Interface variants of a nanobody designed against Frequenin-1

Target, Frequenin-1 from Drosophila melanogaster: GKKSSKLKQDTIDRLTTDTYFTEKEIRQWHKGFLKDCPNGLLTEQGFIKIYKQFFPQGDPSKFASLVFRVFDENNDGSIEFEEFIRALSVTSKGNLDEKLQWAFRLYDVDNDGYITREEMYNIVDAIYQMVGQQPQSEDENTPQKRVDKIFDQMDKNHDGKLTLEEFREGSKADPRIVQALSLGGG

Starting nanobody, numbered sequentially: EVQLVESGGGLVQPGGSLTLSCAASGFTVSGYPFAWYRQAPGKKRELVAGVFGGVLIVYMDSVKGRFTISRDNAKNSVYLQMNSLRAEDTAVYYCAAKKLSSDGTVYWGQGTLVTVSS

Here is the predicted structure of the unmutated complex.
Amino acid sequence: GKKSSKLKQDTIDRLTTDTYFTEKEIRQWHKGFLKDCPNGLLTEQGFIKIYKQFFPQGDPSKFASLVFRVFDENNDGSIEFEEFIRALSVTSKGNLDEKLQWAFRLYDVDNDGYITREEMYNIVDAIYQMVGQQPQSEDENTPQKRVDKIFDQMDKNHDGKLTLEEFREGSKADPRIVQALSLGGG
Amino acid sequence: EVQLVESGGGLVQPGGSLTLSCAASGFTVSGYPFAWYRQAPGKKRELVAGVFGGVLIVYMDSVKGRFTISRDNAKNSVYLQMNSLRAEDTAVYYCAAKKLSSDGTVYWGQGTLVTVSS
């Protein structure tokens, strides 16, 4: 049925217990969320709209859809406030392992538990489209060749797939891998 | 009343370094996407670096390996460390934050000038 969009105290209590946000931060985020999503739901098209305003010289649709998929954990096509805050807590305030686990889910586009070389190309391509950046024409500096070097360094058993452990350990071992994959620490 | 205040710009020789700071008020920086943009004279404003999609940090190829974006949640601030500066890095640098909003509101600072000249 129709329920109030007011933030219930038991929701605040759960979020302060389960996330790195304070009650003050949760209430501030909720006010902003309702202004953007009056029915309490953030859709994929709403998410893409947000990214288009930040990247006017590129096409962020593909990247924004990929990020939306990770936020939409129940895959119902919308993000509720509580789900949104839980994802933001990990990505903004989580420790490195939590952030890398979240990033792994972003790169694992088909959610099969592995990152393939093609999936890594897909994310890097989506980032280039978003920022409006043209790939360099030099053979050794193409985004694909950078991904190839990184993937080969991280794929320890050379089976063509990266597990969460290979991704996590590889990202920790070499800051240049972190930068090349557009990963970051908090 | 969201405010972003940049600082740290100045004149530097080629090969030198600068650290830009962006102090935020009216919101908690840890919860918002952040970016540094720059605008050189006669050019369009362009992205330099940003933190998006949670943990993703994006750099333009022209600055990758030379610039580092970081965040200090305790000081509610974002930083841009600029190393190996070149003449083409001369620009007014802007801090931007994106409010979660379908109306697309982007908050901008006033900018800080970086001049790279011998």

Every structure and outcome described here is a computed prediction, and none rests on a measurement.

1. L56N replaces a CDR2 leucine that rests against target F63 and S182. Predicted binding is essentially unchanged, and the starting design remains the baseline. The variant cannot be placed reliably on the target, so its contacts offer no explanation.

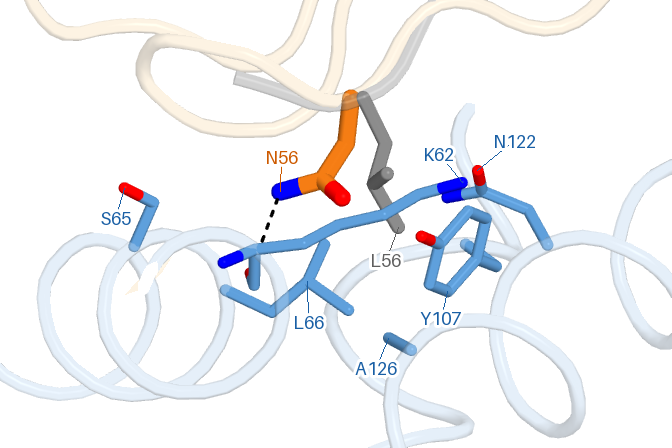
L56N near target K62, L66 and Y107, with the old binder overlaid on the new pose, the old side chain gray, the new one orange and target residues blue. Each close-up shows one of several predicted models, with close polar atoms joined by dashes; the description keeps to bonds found in a majority of the models.

2. S30I+I57T changes a CDR1 serine that grazes target S92 and K93, and a CDR2 isoleucine that touches target G184 and forms backbone hydrogen bonds to S182. The predicted effect is positive, and the variant becomes the baseline. I30 packs against target F21, W29, S92 and K93, while T57 keeps the S182 bonds and adds one to the backbone of target L183. Either the added nonpolar surface or the new hydrogen bond could be responsible.

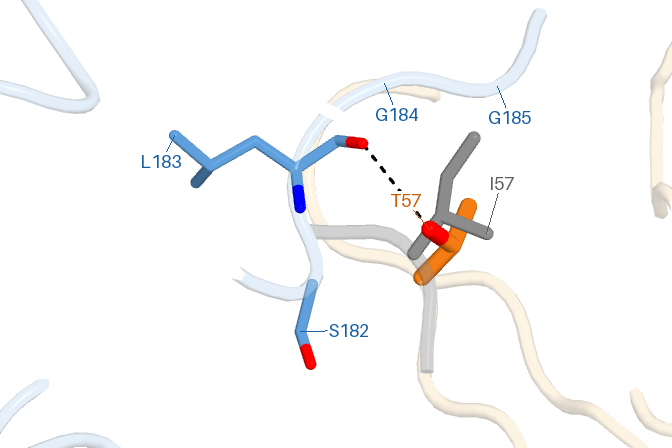
I57T beside target S182, L183, G184 and G185.

3. G53I adds a side chain in CDR2 where glycine shares a backbone hydrogen bond with target S92. The variant is predicted to bind far better and is carried forward. I53 meets target F71 and T91, and the neighboring binder F52 gains contact with target F63 and V67. The branched side chain probably fills hydrophobic space among the target helices that glycine leaves empty, outweighing the lost bond.

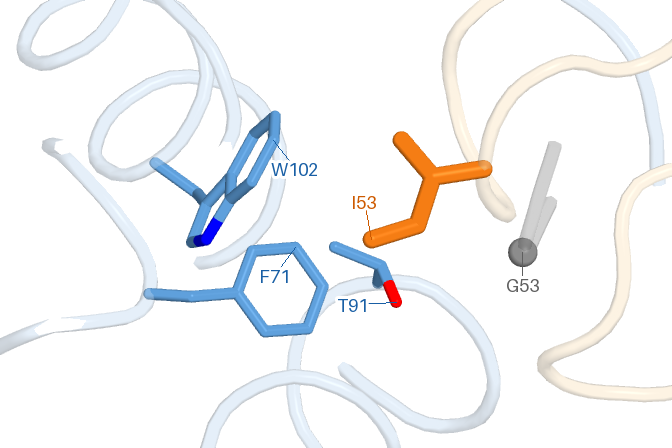
G53I with target F71, T91 and W102.

4. F34T+K98A alters a CDR1 phenylalanine in marginal contact with target F54, and a CDR3 lysine that lies along target I50, Q53 and F54 and hydrogen-bonds to Q53. The predicted effect is probably negative, so the baseline stands. T34 stays peripheral, A98 reaches only F54, and binder F52 moves off target Y51, F63 and V67 onto F54. The lost packing may matter, but neither swap can be singled out.

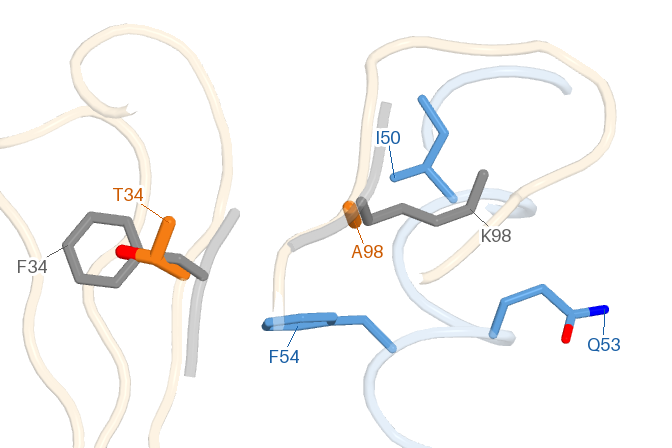
F34T+K98A with target I50, Q53 and F54.

5. F52P+V55I+K98A combines the same lysine swap with two in CDR2. F52 contacts target Y51, F55, F63, A64, V67 and M130; V55 touches target T91, K99 and W102 and pairs with the G184 backbone. The combination is computed to be favorable and becomes the baseline. P52 retains target F55, F63 and M130 and a backbone bond to Y51, I55 touches target K99 and V178, and A98 again meets only target F54. Binder I53 gains target V67. Proline may hold CDR2 in a suitable shape, although its contribution is not isolated.

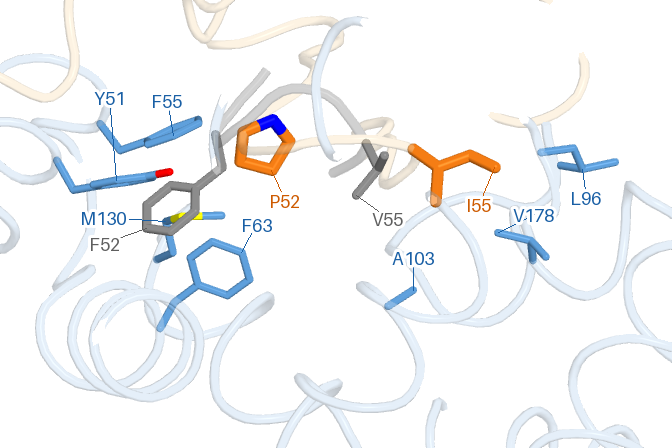
F52P+V55I with target Y51, F55, F63, M130 and V178.

6. G104L enlarges a CDR3 glycine at the fringe of target I50 and Q53. The variant probably scores below the baseline and is set aside. L104 lies against I50 and its backbone bonds to Q53, but in CDR1, I30 leaves target S92 and K93 and Y32 leaves target W29. The local gain may come at the expense of fit elsewhere.

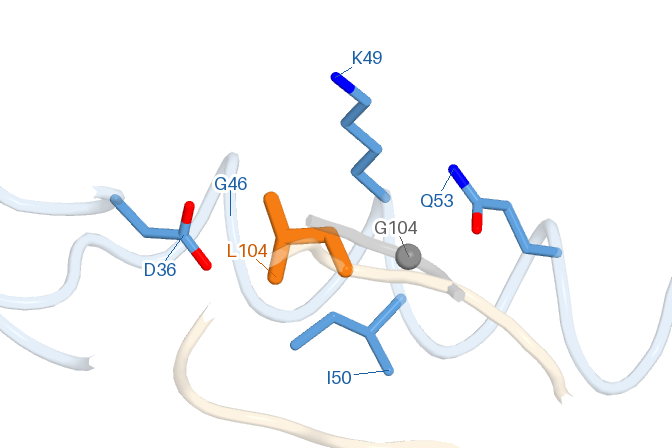
G104L near target K49, I50 and Q53.

7. S102R replaces a CDR3 serine whose backbone hydrogen-bonds to target D36. The predicted effect is about neutral, and serine is retained. R102 only brushes the target around D36 to N39 and L42 to K49, forming no salt bridge. A nearby acidic residue does not appear sufficient to anchor this long, flexible side chain.

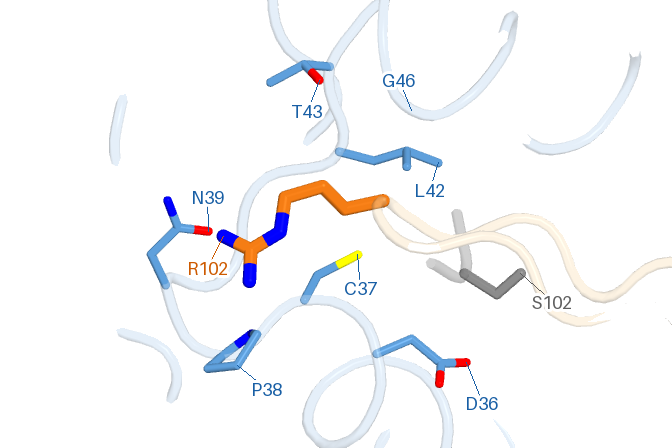
S102R near target D36, C37, P38 and N39, with the old binder overlaid on the new pose.

8. L56I exchanges the CDR2 leucine, now resting on target F63, for its isomer. Predicted binding is improved, and the swap joins the baseline. I56 makes only light contact with target L106, Y107, I127 and S182, which does not explain the gain. The benefit may be indirect, since in CDR1, T28 and I30 pick up target W29 and Y32 picks up target F84.

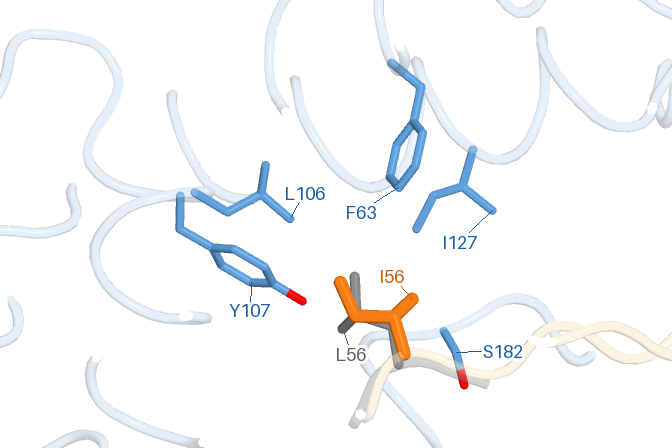
L56I with target F63, L106, Y107, I127 and S182.

9. K99S removes a CDR3 lysine that forms a salt bridge with target D36. The variant scores about level with the baseline and is not adopted. S99 loses the bridge and only skims target W29 and I50. The ion pair may contribute little overall, as is common where water competes for both charges.

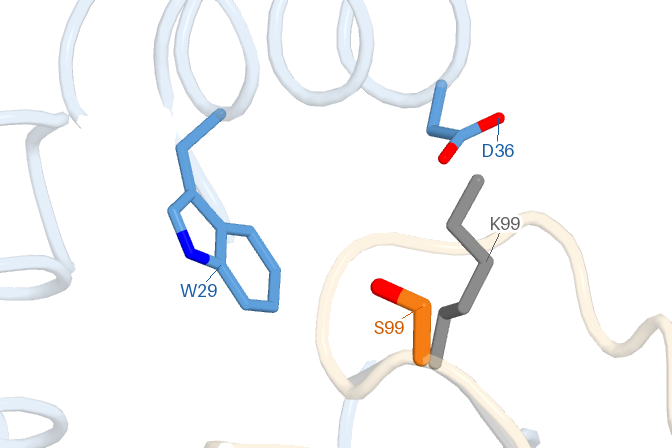
Binder K99S with target W29 and D36.

10. D103W puts a large aromatic ring in place of a CDR3 aspartate whose backbone bonds to target K49. Predicted binding stays much the same, as does the choice of baseline. W103 lies across target Q45, G46 and K49, while the K49 bond and hydrogen bonds from binder T57 to target S182 disappear. This fairly polar patch may reward a tryptophan too little to outweigh those losses.

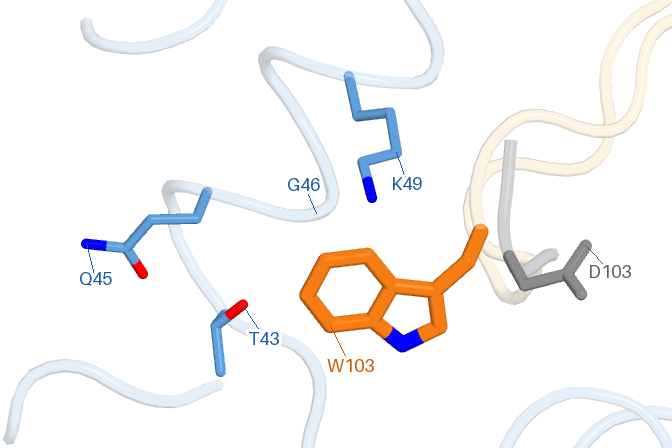
D103W with target T43, Q45, G46 and K49.

11. F34V shrinks the CDR1 phenylalanine at the edge of target F54. The swap is computed to be roughly neutral, and phenylalanine stays. V34 is just as marginal to F54, suggesting that this position does little directly at the interface.

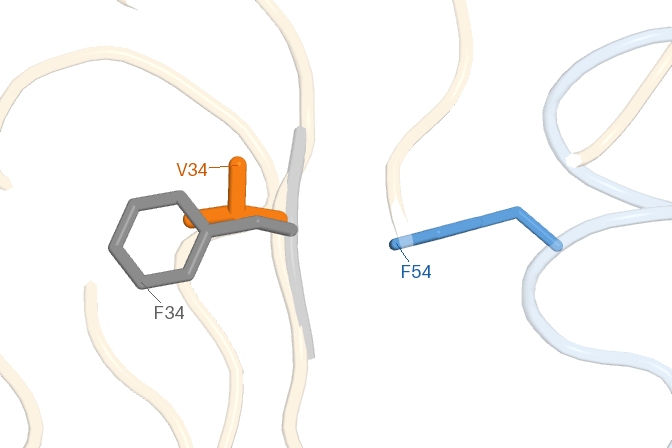
F34V beside target F54.

12. I55V restores the starting residue at a CDR2 position where isoleucine now packs only against target K99. The variant scores above the baseline and replaces it. V55 sits against target T91, K99, W102 and A103 and regains the backbone bond with G184, while binder I56 settles onto target F63 and S182. The smaller side chain seems to fit this site more closely, which suggests that variant 5 owed its gain to its other swaps.

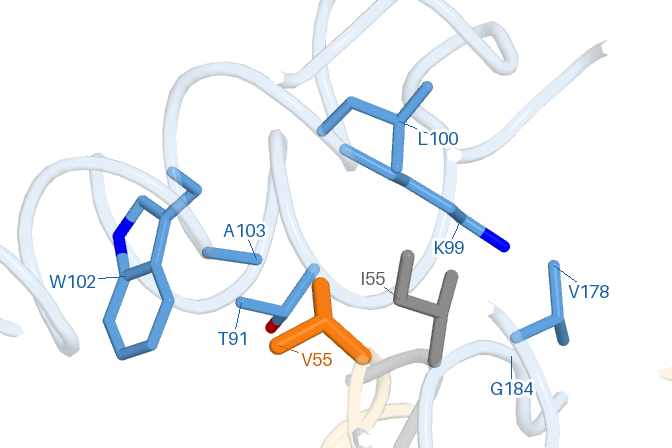
I55V with target T91, K99, W102, A103 and G184.

13. K99I+S101M+D103Q changes three polar CDR3 residues. Binder K99 forms the salt bridge with target D36, S101 hydrogen-bonds to D36 and touches target F33 and F84, and the D103 backbone bonds to target K49. The variant is predicted to bind worse and is dropped. I99 has no stable partner, M101 trades the two phenylalanines for target K35 while its backbone bonds to D36, and Q103 bonds to K49. Since other swaps at 99 and 103 are neutral, excess bulk at 101 is a plausible but unproven cause.

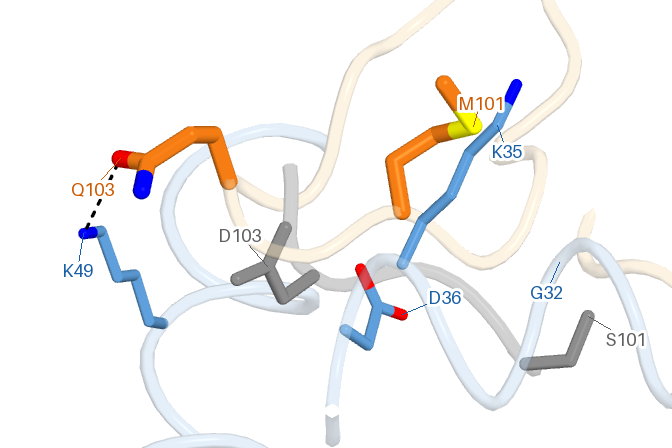
S101M+D103Q near target G32, K35, D36 and K49, with the old binder overlaid on the new pose.

14. I53M+I56R+S101K introduces three long side chains. In CDR2, I53 contacts target V67, F71, T91 and W102, and I56 contacts target F63, L106 and S182 and the G184 backbone; in CDR3, S101 meets target F33, D36 and F84. Predicted binding is greatly reduced, and the baseline is kept. The binder shifts on the target: M53 moves to target I50, Y51 and F84, R56 engages target Y107 and L181 to L183, and the K101 backbone bonds to target D36 and Q53. Charges in largely hydrophobic sites may force this rearrangement, though the three effects cannot be separated.

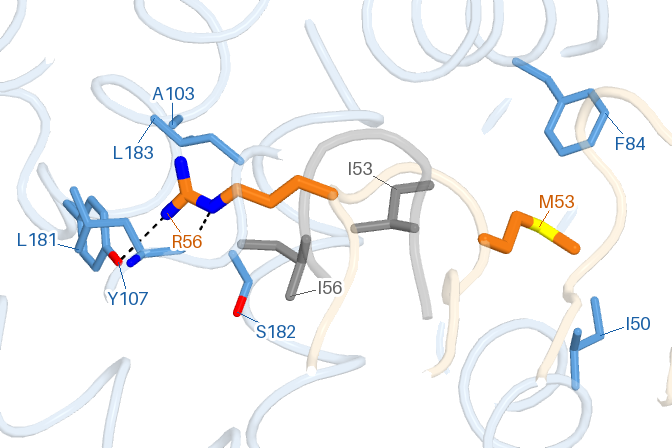
I53M+I56R with target I50, F84, Y107, L181, S182 and L183.

The best design is variant 12, which carries S30I+F52P+G53I+L56I+I57T+K98A and is predicted to bind far better than the start.

Final sequence: EVQLVESGGGLVQPGGSLTLSCAASGFTVIGYPFAWYRQAPGKKRELVAGVPIGVITVYMDSVKGRFTISRDNAKNSVYLQMNSLRAEDTAVYYCAAAKLSSDGTVYWGQGTLVTVSS

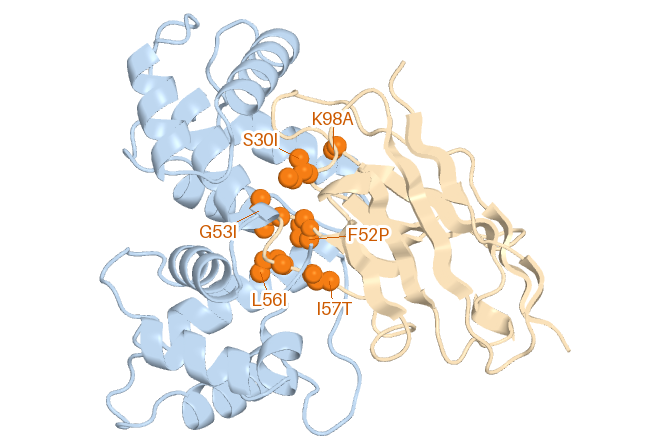
The final complex, with the target pale blue, the binder pale orange and side chains that differ from the start as orange spheres.

Against Frequenin-1, the predictions favor a CDR2 that presents compact hydrophobic side chains to the target helices. The clearest preference is isoleucine at binder position 53, facing target V67, F71, T91 and W102. Fine shape also counts, with valine favored over isoleucine at 55 and isoleucine over leucine at 56. The backbone of binder residues 55 to 57 pairs with the target's C-terminal loop at S182 and G184. Binder I30, P52, T57 and A98 suit this arrangement, although each is supported only in combination.

Around that core, binder P33, A35, A96, A98 and V106 enclose target F54 with small nonpolar side chains, Y32 covers target W29 and F84, and the small, polar S101 fits beside target F33 and D36. The predictions show no benefit from valine at binder position 34, serine at 99, arginine at 102 or tryptophan at 103. They disfavor combinations that put long or charged side chains at 53, 56 and 101, and probably leucine at 104.